# Mutating an antibody Fv against a Sphingomonas pentapeptide repeat protein

The target is a pentapeptide repeat-containing protein from Sphingomonas sp. ID1715, possibly a single domain of it.

Target sequence: MALALGGKAARDEWSASRQGWITNGEPRVELESLAFSGEDLRGFDFSRCRFNHCEFKSCDLRDVDFSQSIFRDCDLSGSNIKGASFYLADLAHDKNVLVGLRFDQTTNMELN

Starting Fv, numbered sequentially along each chain: VH: EVQLVESGGGLIQPGGSLRLSCAASGLTLSDYDMSWVRQAPGKGLEWVSVIYTDGDTDYADSVKGRFTISRDNSKNTLYLQMNSLRAEDTAVYYCARFHDEDYSWGQGTLVTVSS VL: DIQMTQSPSSLSASVGDRVTITCQASQDIYNYLNWYQQKPGKAPKLLIYDADKLQTGVPSRFSGSGSGTDFTFTISSLQPEDIATYYCQQGFLSEMTFGQGTRLEIK

The two are predicted to dock like this:
């Protein structure tokens, strides 16, 4: 699955492709060694993904849906997560870097 | 060697305004998230505000709407504009960088709000 | 925001004693917990970062442990120069918060 980074059009295309996948009960989409650092990823549907060795440093992650996603050895440091959902996400992996997250009352951090 | 030097503190009446400065050397302020932290006499530490590398800001609820953090990159200086000051704002104000293991604090500047 | 509850608020101990201070976070902050020492009239000094890592130049009698919500700071053998107030601070979120402090005195 090729992910074209950036922009509303890329976001809409990604989200539409995800709907059929989730509805059919498929396993989590595996995303390996992707570098998003500094990107505007607002509103992406990244629910039920597995991120391995991915970088989200200083990203705009506002309103991103990370619900039920698993993060293994990922760096989210300095990212803006206001309005994002980590509902039932797994951030427990000890190599994840989560320092300095920009957070407010709109962020769902009810982790698994 | 990183140095952060605060200035601009003093005695002010309630309702007054004051601007604090933090001159930085040994680092470029725009490369880091920079914070103000205050400590009332005999009390604990309280975070006040942060300015991020992209210029966005956040404030503690107790100062939101009254205080404004800013920086001047050409002078490598961080500012805190404090308006509508109250007695409970009386504190030593520190500028600080909280970045990885490179934690830096200034010496502080005292603001006293009293009639 | 994340509230940090520090215990005790004050304590007295003798030189050579083992001193323990605890800090509890209102939510999971993983290992992003720092400990500071502050002497009167001085800026806070970082002693321990990321729960258990000793800052350069800090004596080995200072240590930290814990993760999640419960953290412990220990001085293995109290020295006279350790008279100070100690603070925990969460660095998980950019809106950092501090414990209320623990005032340590020598008996």
């Amino acid at each position: 699955m090729a992910l074209a980074l950036g922009g509303k059009a890329a976001r809409d295309e990604w989200s539409a492709s995800r709907q059929g996948w989730i509805t059919n009960g498929e396993p989590r989409v595996e995303l390996e060694s992707l570098a998003f650092s500094g990107e505007d990823l607002r509103g992406f549907d990244f629910s039920r993904c597995r991120f391995n060795h991915c970088e989200f440093k200083s990203c705009d992650l506002r309103d991103v849906d990370f619900s039920q996603s698993i993060f293994r050895d990922c760096d989210l440091s300095g990212s803006n997560i206001k309005g994002a959902s980590f509902y039932l996400a797994d951030l427990a992996h000890d190599k994840n870097v989560l320092v300095g997250l920009r957070f407010d009352q709109t962020t769902n951090m009810e982790l698994n | 060697e990183v140095q952060l030097v605060e200035s601009g503190g003093g005695l002010i009446q309630p309702g007054g305004s004051l601007r604090l400065s933090c001159a930085a050397s040994g680092l470029t302020l725009s490369d880091y998230d920079m914070s103000w932290v205050r400590q009332a006499p005999g009390k604990g530490l309280e975070w006040v505000s942060v300015i991020y590398t992209d210029g966005d800001t956040d404030y503690a609820d107790s100062v939101k709407g009254r205080f404004t953090i800013s920086r001047d990159n050409s002078k490598n200086t961080l500012y805190l504009q404090m308006n509508s000051l109250r007695a409970e704002d009386t504190a030593v104000y520190y500028c600080a960088r909280f970045h990885d293991e490179d934690y830096s604090w200034g010496q502080g500047t005292l603001v006293t709000v009293s009639s | 925001d994340i509230q940090m509850t520090q215990s005790p608020s004050s304590l007295s101990a003798s030189v050579g004693d083992r001193v323990t201070i605890t800090c509890q976070a209102s939510q999971d902050i993983y290992n992003y917990l720092n400990w500071y020492q502050q002497k009167p009239g001085k800026a806070p000094k970082l002693l321990i970062y990321d729960a258990d890592k000793l800052q350069t130049g800090v004596p080995s009698r200072f240590s930290g442990s814990g993760s999640g919500t419960d953290f412990t700071f220990t001085i293995s053998s109290l020295q006279p120069e350790d008279i100070a107030t100690y603070y925990c601070q969460q660095g998980f979120l950019s809106e950092m918060t501090f414990g209320q402090g623990t005032r340590l005195e020598i008996k």

Nothing here is measured in a lab: every structure and effect comes from a prediction model's assessment of the interface.

## Trial 1: light Tyr30→Phe and light Asn31→Lys

These mutations in CDR-L1 remove a hydroxyl from an aromatic ring and add a positive charge next door. The starting design has no reliable placement on the target, so the old residues have no known partners.

The pair is predicted to boost binding and becomes the running best. Light Phe30 rests against target Leu98 and Leu111, while light Lys31 just brushes target Asp94. A nonpolar ring plausibly suits the leucines, and lysine complements the acid, but neither mutation can be credited alone.

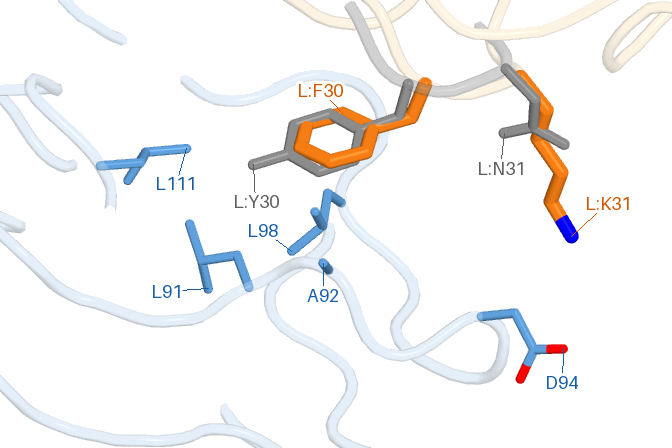
Light Tyr30→Phe and Asn31→Lys near target Leu91, Asp94, Leu98 and Leu111, with old side chains gray, new ones orange and target residues blue. These views use one predicted model apiece and draw its polar contacts as dashes; a bond that most other predictions lack is treated as absent in the text.

## Trial 2: heavy Asp54→Thr and light Tyr32→His

Heavy Asp54, in CDR-H2, forms a salt bridge with target Arg102. Light Tyr32 hydrogen-bonds to the backbone of target Asn96 and Leu98 and lies against target Leu98 and Val99.

This variant scores far below the running best and is dropped. The model can no longer place it with confidence. Threonine lacks the charge for a salt bridge, and histidine is shorter and more polar than tyrosine, so either substitution could be responsible.

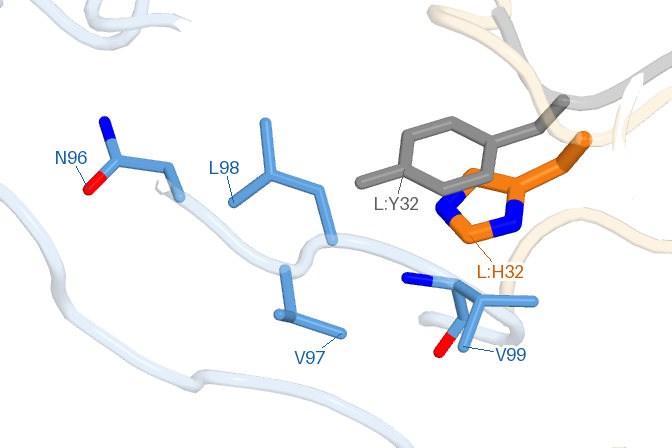
Light Tyr32→His, overlaid on the earlier pose, with target Asn96, Val97, Leu98 and Val99.

## Trial 3: heavy Asp56→Tyr

Heavy Asp56, also in CDR-H2, only grazes target Asn80 and Arg102. The mutation trades a small acid for a large neutral ring.

It is computed to be unfavorable, leaves no dependable pose, and is not kept. Such faint contacts explain little by themselves. The negative charge may help attract target Arg102, or the ring may be too bulky here.

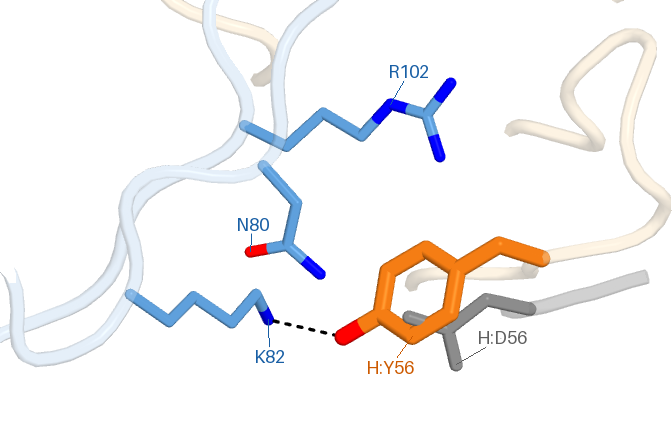
Heavy Asp56→Tyr with target Asn80, Lys82 and Arg102.

## Trial 4: heavy Asp58→Glu and heavy Phe98→Leu

Heavy Asp58, in CDR-H2, makes a salt bridge with target Lys82. Heavy Phe98, in CDR-H3, has no consistent contact with the target.

The double mutant scores above the running best and replaces it. Heavy Glu58 keeps the bridge to target Lys82, and heavy Leu98 likewise finds no regular partner. Glutamate's extra methylene might ease the bridge's geometry, or leucine might help its loop settle, but the contacts do not distinguish these ideas.

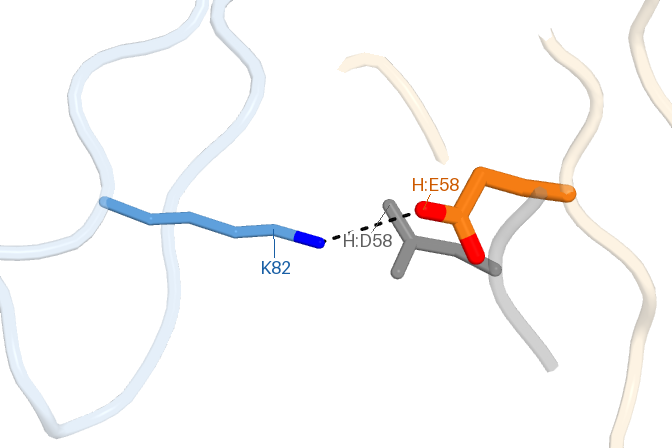
Heavy Asp58→Glu with target Lys82.

## Trial 5: heavy Tyr52→Glu and heavy Glu58→Ser

Heavy Tyr52, in CDR-H2, leans against target Arg102, while heavy Glu58 pairs with target Lys82. Together, the mutations move a negative charge from one position to the other.

They are predicted to diminish binding sharply and are discarded. No trustworthy pose remains. Glutamate could in principle pair with arginine, but it lacks tyrosine's flat surface, and serine cannot preserve the salt bridge. Either loss may matter.

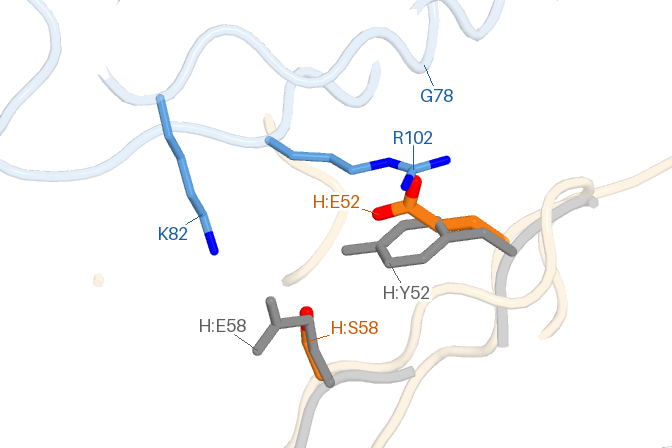
Heavy Tyr52→Glu and Glu58→Ser, overlaid on the earlier pose, with target Gly78, Lys82 and Arg102.

## Trial 6: heavy Tyr52→Arg and light Phe92→Trp

Heavy Tyr52 again starts beside target Arg102. Light Phe92, in CDR-L3, nestles among target Leu98, Leu101 and Phe103, and its backbone hydrogen-bonds to that of target Gly100 and Leu101.

The combination is computed to be strongly unfavorable, so the running best stands. The variant's position on the target is uncertain. Heavy Arg52 would put like charges together, and light Trp92 may overfill its site. Both variants lacking heavy Tyr52 fare badly, which suggests its ring matters, although each carries another mutation.

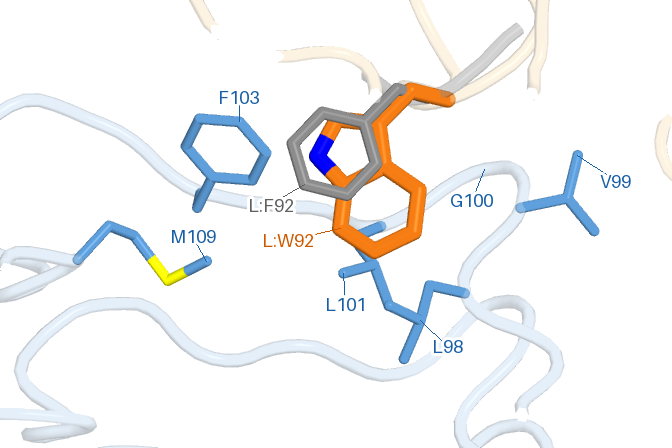
Light Phe92→Trp, overlaid on the earlier pose, with target Leu98 through Leu101, Phe103 and Met109.

## Trial 7: light Tyr32→Asn and light Phe92→Tyr

Both old residues grip the same target loop. Light Tyr32 engages the stretch from target Asn96 to Val99, and light Phe92 the stretch from target Leu98 to Phe103.

The result falls far below the running best and is set aside. Again, no convincing pose emerges. Asparagine offers much less reach and nonpolar surface than tyrosine, while light Tyr92 would bring a hydroxyl into greasy surroundings. The two effects cannot be separated.

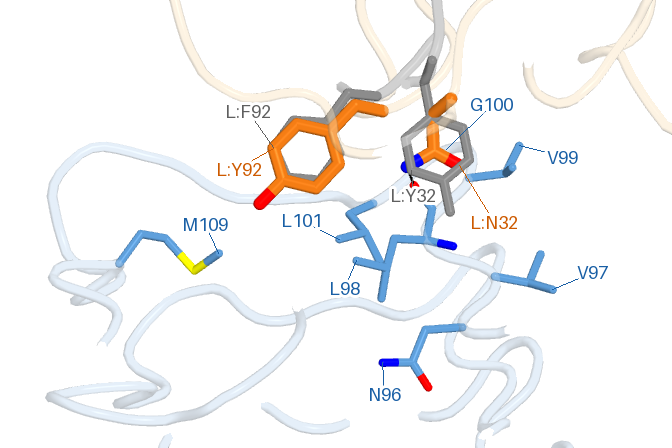
Light Tyr32→Asn and Phe92→Tyr with target Asn96 through Leu101 and Met109.

## Trial 8: light Gly91→Val

Light Gly91, in CDR-L3, meets the target through backbone hydrogen bonding with Gly100. Valine adds a small, branched side chain.

This mutation is predicted to boost binding and joins the running best. Light Val91 retains the backbone bonding and now touches target Val99, although light Phe30 loses contact with target Leu98. The added hydrophobic contact may help. Valine also favors an extended backbone, so it could steady the loop for pairing with the target.

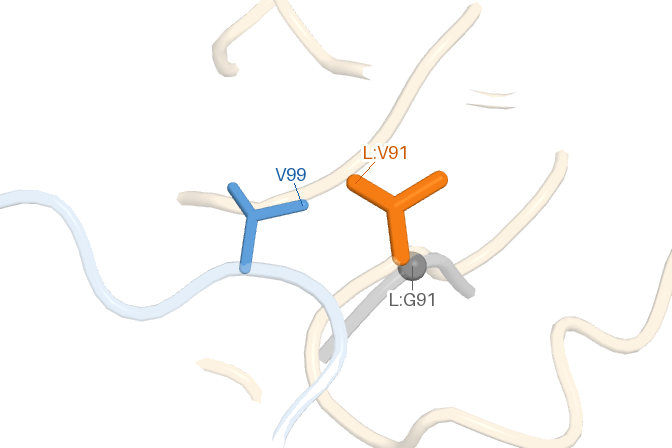
Light Gly91→Val with target Val99.

## Trial 9: light Ser94→Thr

Light Ser94, in CDR-L3, sits close against target Gly100 and bonds backbone to backbone with target Leu101. Threonine keeps the hydroxyl and adds a methyl group.

The variant scores below the running best and is not carried forward. Light Thr94 keeps the backbone pairing and adds a hydrogen bond to the backbone of target Leu101, but loses its fit against target Gly100.

Nearby, light Phe92 exchanges target Phe103 for Met109, light Phe30 reaches target Ala92, and light Leu93 reaches target Leu101. The extra bulk may shift a snug arrangement, and the new contacts apparently do not compensate.

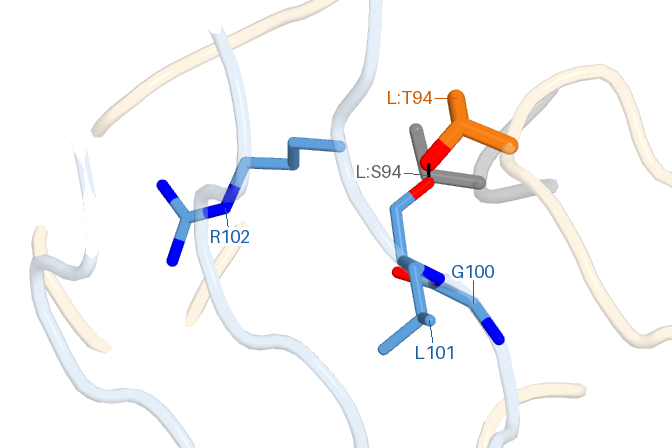
Light Ser94→Thr with target Gly100, Leu101 and Arg102.

## Trial 10: heavy Asp54→Leu

Heavy Asp54 is still salt-bridged to target Arg102. Leucine has a similar branched shape but no charge.

Predicted binding is greatly diminished, and the aspartate stays. Heavy Leu54 lies against target Gly38 instead. Heavy Tyr52 picks up target Gly78, and heavy Asp56 and Glu58 press against target Arg102. Because this mutation comes alone, it is good evidence that the acid matters, a reading consistent with the threonine variant in trial 2.

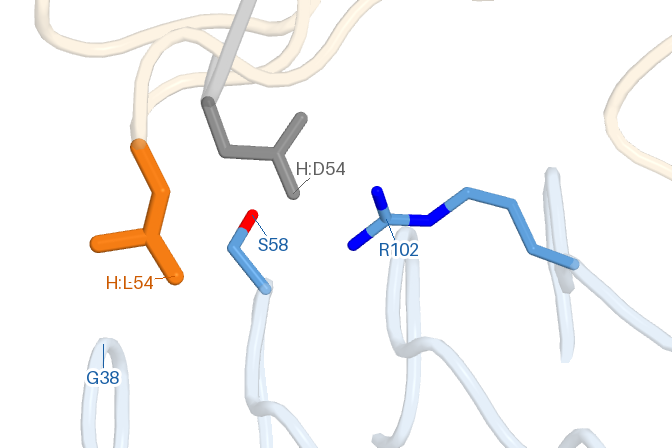
Heavy Asp54→Leu with target Gly38, Ser58 and Arg102.

## Trial 11: light Val91→Tyr and light Ser94→Gln

Light Val91 touches target Val99, light Ser94 touches target Gly100, and both pair with the target's backbone. Each replacement is considerably larger.

Together they are computed to be highly unfavorable, and neither is kept. Yet the backbone bonds survive, light Tyr91 still meets target Val99, and light Phe30 regains target Leu98. Light Gln94 contacts target Arg102 in place of Gly100. Both larger residues tried at light position 94 thus lose that glycine contact, hinting at limited room, though tyrosine may also contribute to the drop.

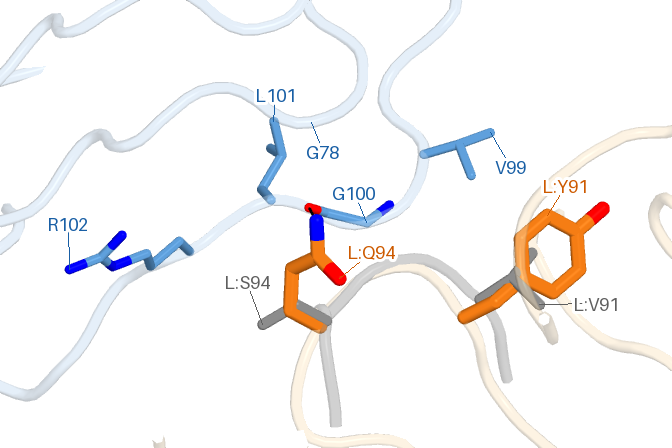
Light Val91→Tyr and Ser94→Gln with target Gly78 and Val99 through Arg102.

## Trial 12: heavy Asp100→Pro and light Phe30→Asn

Heavy Asp100, in CDR-H3, skims target Val97 and Val99. Light Phe30 currently rests against target Leu91 and Leu111.

This pair scores well below the running best, a large drop, and is rejected. Heavy Pro100 settles against target Val97, but light Asn30 keeps only a glancing contact with target Leu91. Light Phe92 gains target Met109, while light Tyr32 loses its hydrogen bond to target Leu98 and its contact with target Val99. Removing the ring probably uncovers the leucine patch, though proline could also distort CDR-H3.

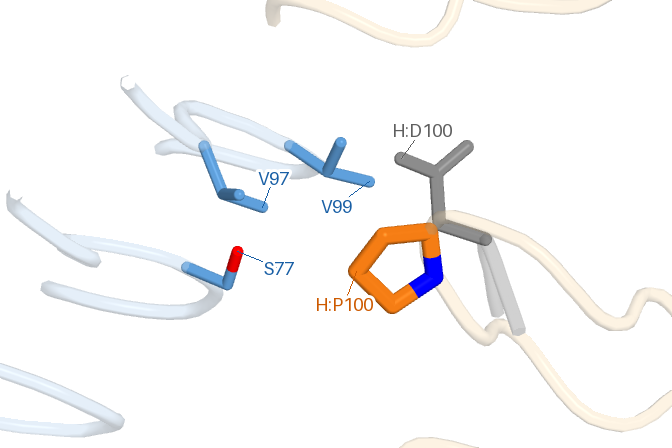
Heavy Asp100→Pro with target Ser77, Val97 and Val99.

## Trial 13: light Leu93→Met

Light Leu93, in CDR-L3, lies against target Phe103. Methionine is also hydrophobic, but unbranched and more flexible.

The swap is computed to be favorable and enters the running best. Light Met93 has the same partner, so the contacts alone do not explain the gain. Its pliable, sulfur-containing side chain may fit the aromatic ring more comfortably.

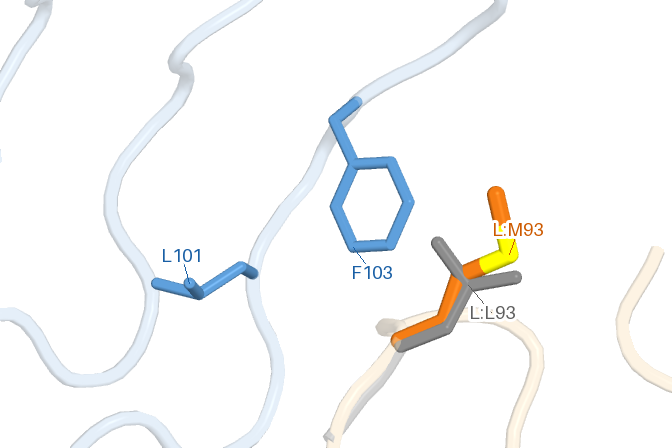
Light Leu93→Met with target Leu101 and Phe103.

## Trial 14: heavy Glu101→Ser and heavy Asp102→Lys

Neither of these CDR-H3 acids touches the target consistently. The mutations remove both negative charges and introduce a positive one.

The pair is predicted to boost binding, giving a new running best. Heavy Ser101 makes faint contact with target Val99, and heavy Lys102 has no stable partner. Light Ser94 gains a hydrogen bond to the backbone of target Leu101, while light Val91 loses contact with target Val99. The benefit may be indirect, through loop shape or reduced negative charge beside a nonpolar surface, and cannot be assigned to either mutation.

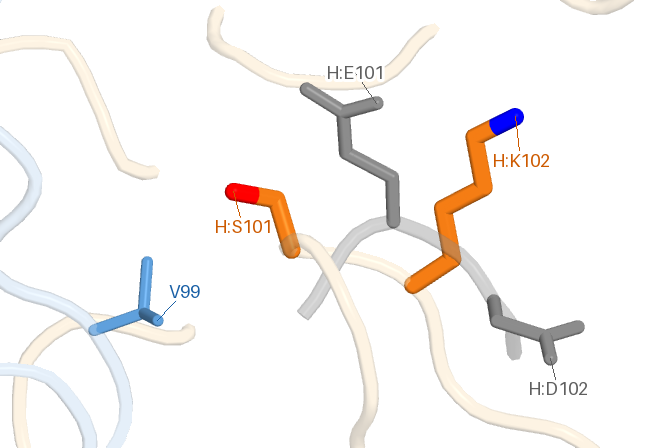
Heavy Glu101→Ser and Asp102→Lys with target Val99, the earlier binder overlaid on the new pose.

## Trial 15: heavy Leu98→Phe

Heavy Leu98 now rests against target Val99. This mutation restores the starting residue.

Predicted binding is essentially unchanged, and the running best keeps leucine. Heavy Phe98 touches target Val99 and Gly100, while light Tyr32 loses contact with target Val97. Either hydrophobic residue appears acceptable. This hints that heavy Glu58 drove the gain in trial 4, although the surrounding sequence has since changed.

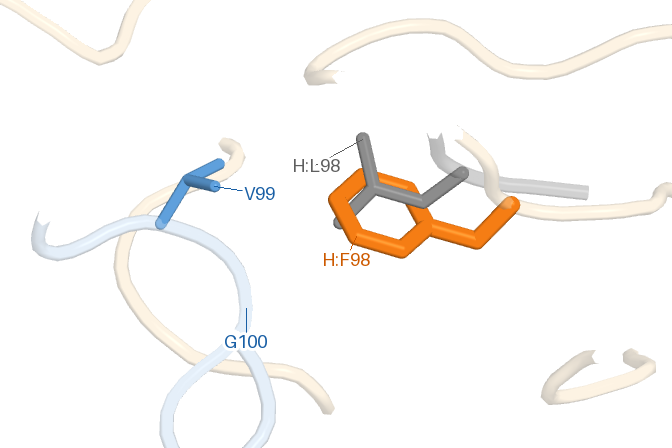
Heavy Leu98→Phe with target Val99 and Gly100.

## The resulting design

The overall best is the design from trial 14. It carries light Tyr30→Phe, Asn31→Lys, Gly91→Val and Leu93→Met, with heavy Asp58→Glu, Phe98→Leu, Glu101→Ser and Asp102→Lys. It scores far above the start, and its interface is predicted with confidence.

Final sequence: VH: EVQLVESGGGLIQPGGSLRLSCAASGLTLSDYDMSWVRQAPGKGLEWVSVIYTDGDTEYADSVKGRFTISRDNSKNTLYLQMNSLRAEDTAVYYCARLHDSKYSWGQGTLVTVSS VL: DIQMTQSPSSLSASVGDRVTITCQASQDIFKYLNWYQQKPGKAPKLLIYDADKLQTGVPSRFSGSGSGTDFTFTISSLQPEDIATYYCQQVFMSEMTFGQGTRLEIK

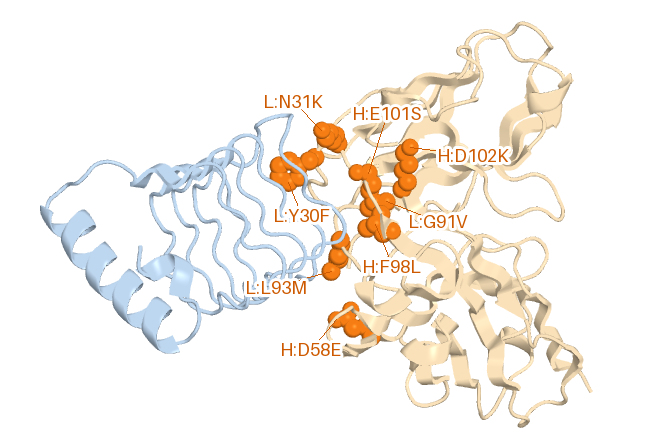
The final complex, with the target pale blue, the binder pale orange and side chains that differ from the start as orange spheres.

## What this target wants from a binder

The predictions favor a light chain that covers the target's hydrophobic loops. Light Phe30 meets target Leu91, Leu98 and Leu111, light Phe92 meets target Leu98, Leu101 and Phe103, and light Met93 also lies against target Phe103. Light Tyr32 combines nonpolar contact with hydrogen bonds to the backbone of target Asn96 and Leu98, while light Lys31 bonds to the backbone of target Asp94.

CDR-L3 pairs with the backbone of target Gly100 and Leu101. Here the predictions favor compact side chains, valine at light 91 and serine at light 94.

On the heavy chain, they favor acids facing the target's basic residues: Asp54 and Asp56 for target Arg102, and Glu58 for target Lys82. Heavy Tyr52 also flanks the arginine. In CDR-H3, leucine or phenylalanine serves at heavy 98, and Ser101 with Lys102 is preferred to the original acids.

The clearest changes to avoid, each tested alone, are heavy Asp54→Leu, heavy Asp56→Tyr and light Ser94→Thr. The predictions also disfavor the tested replacements for heavy Tyr52 and light Phe30, Tyr32 and Phe92, though that evidence comes only from paired mutations.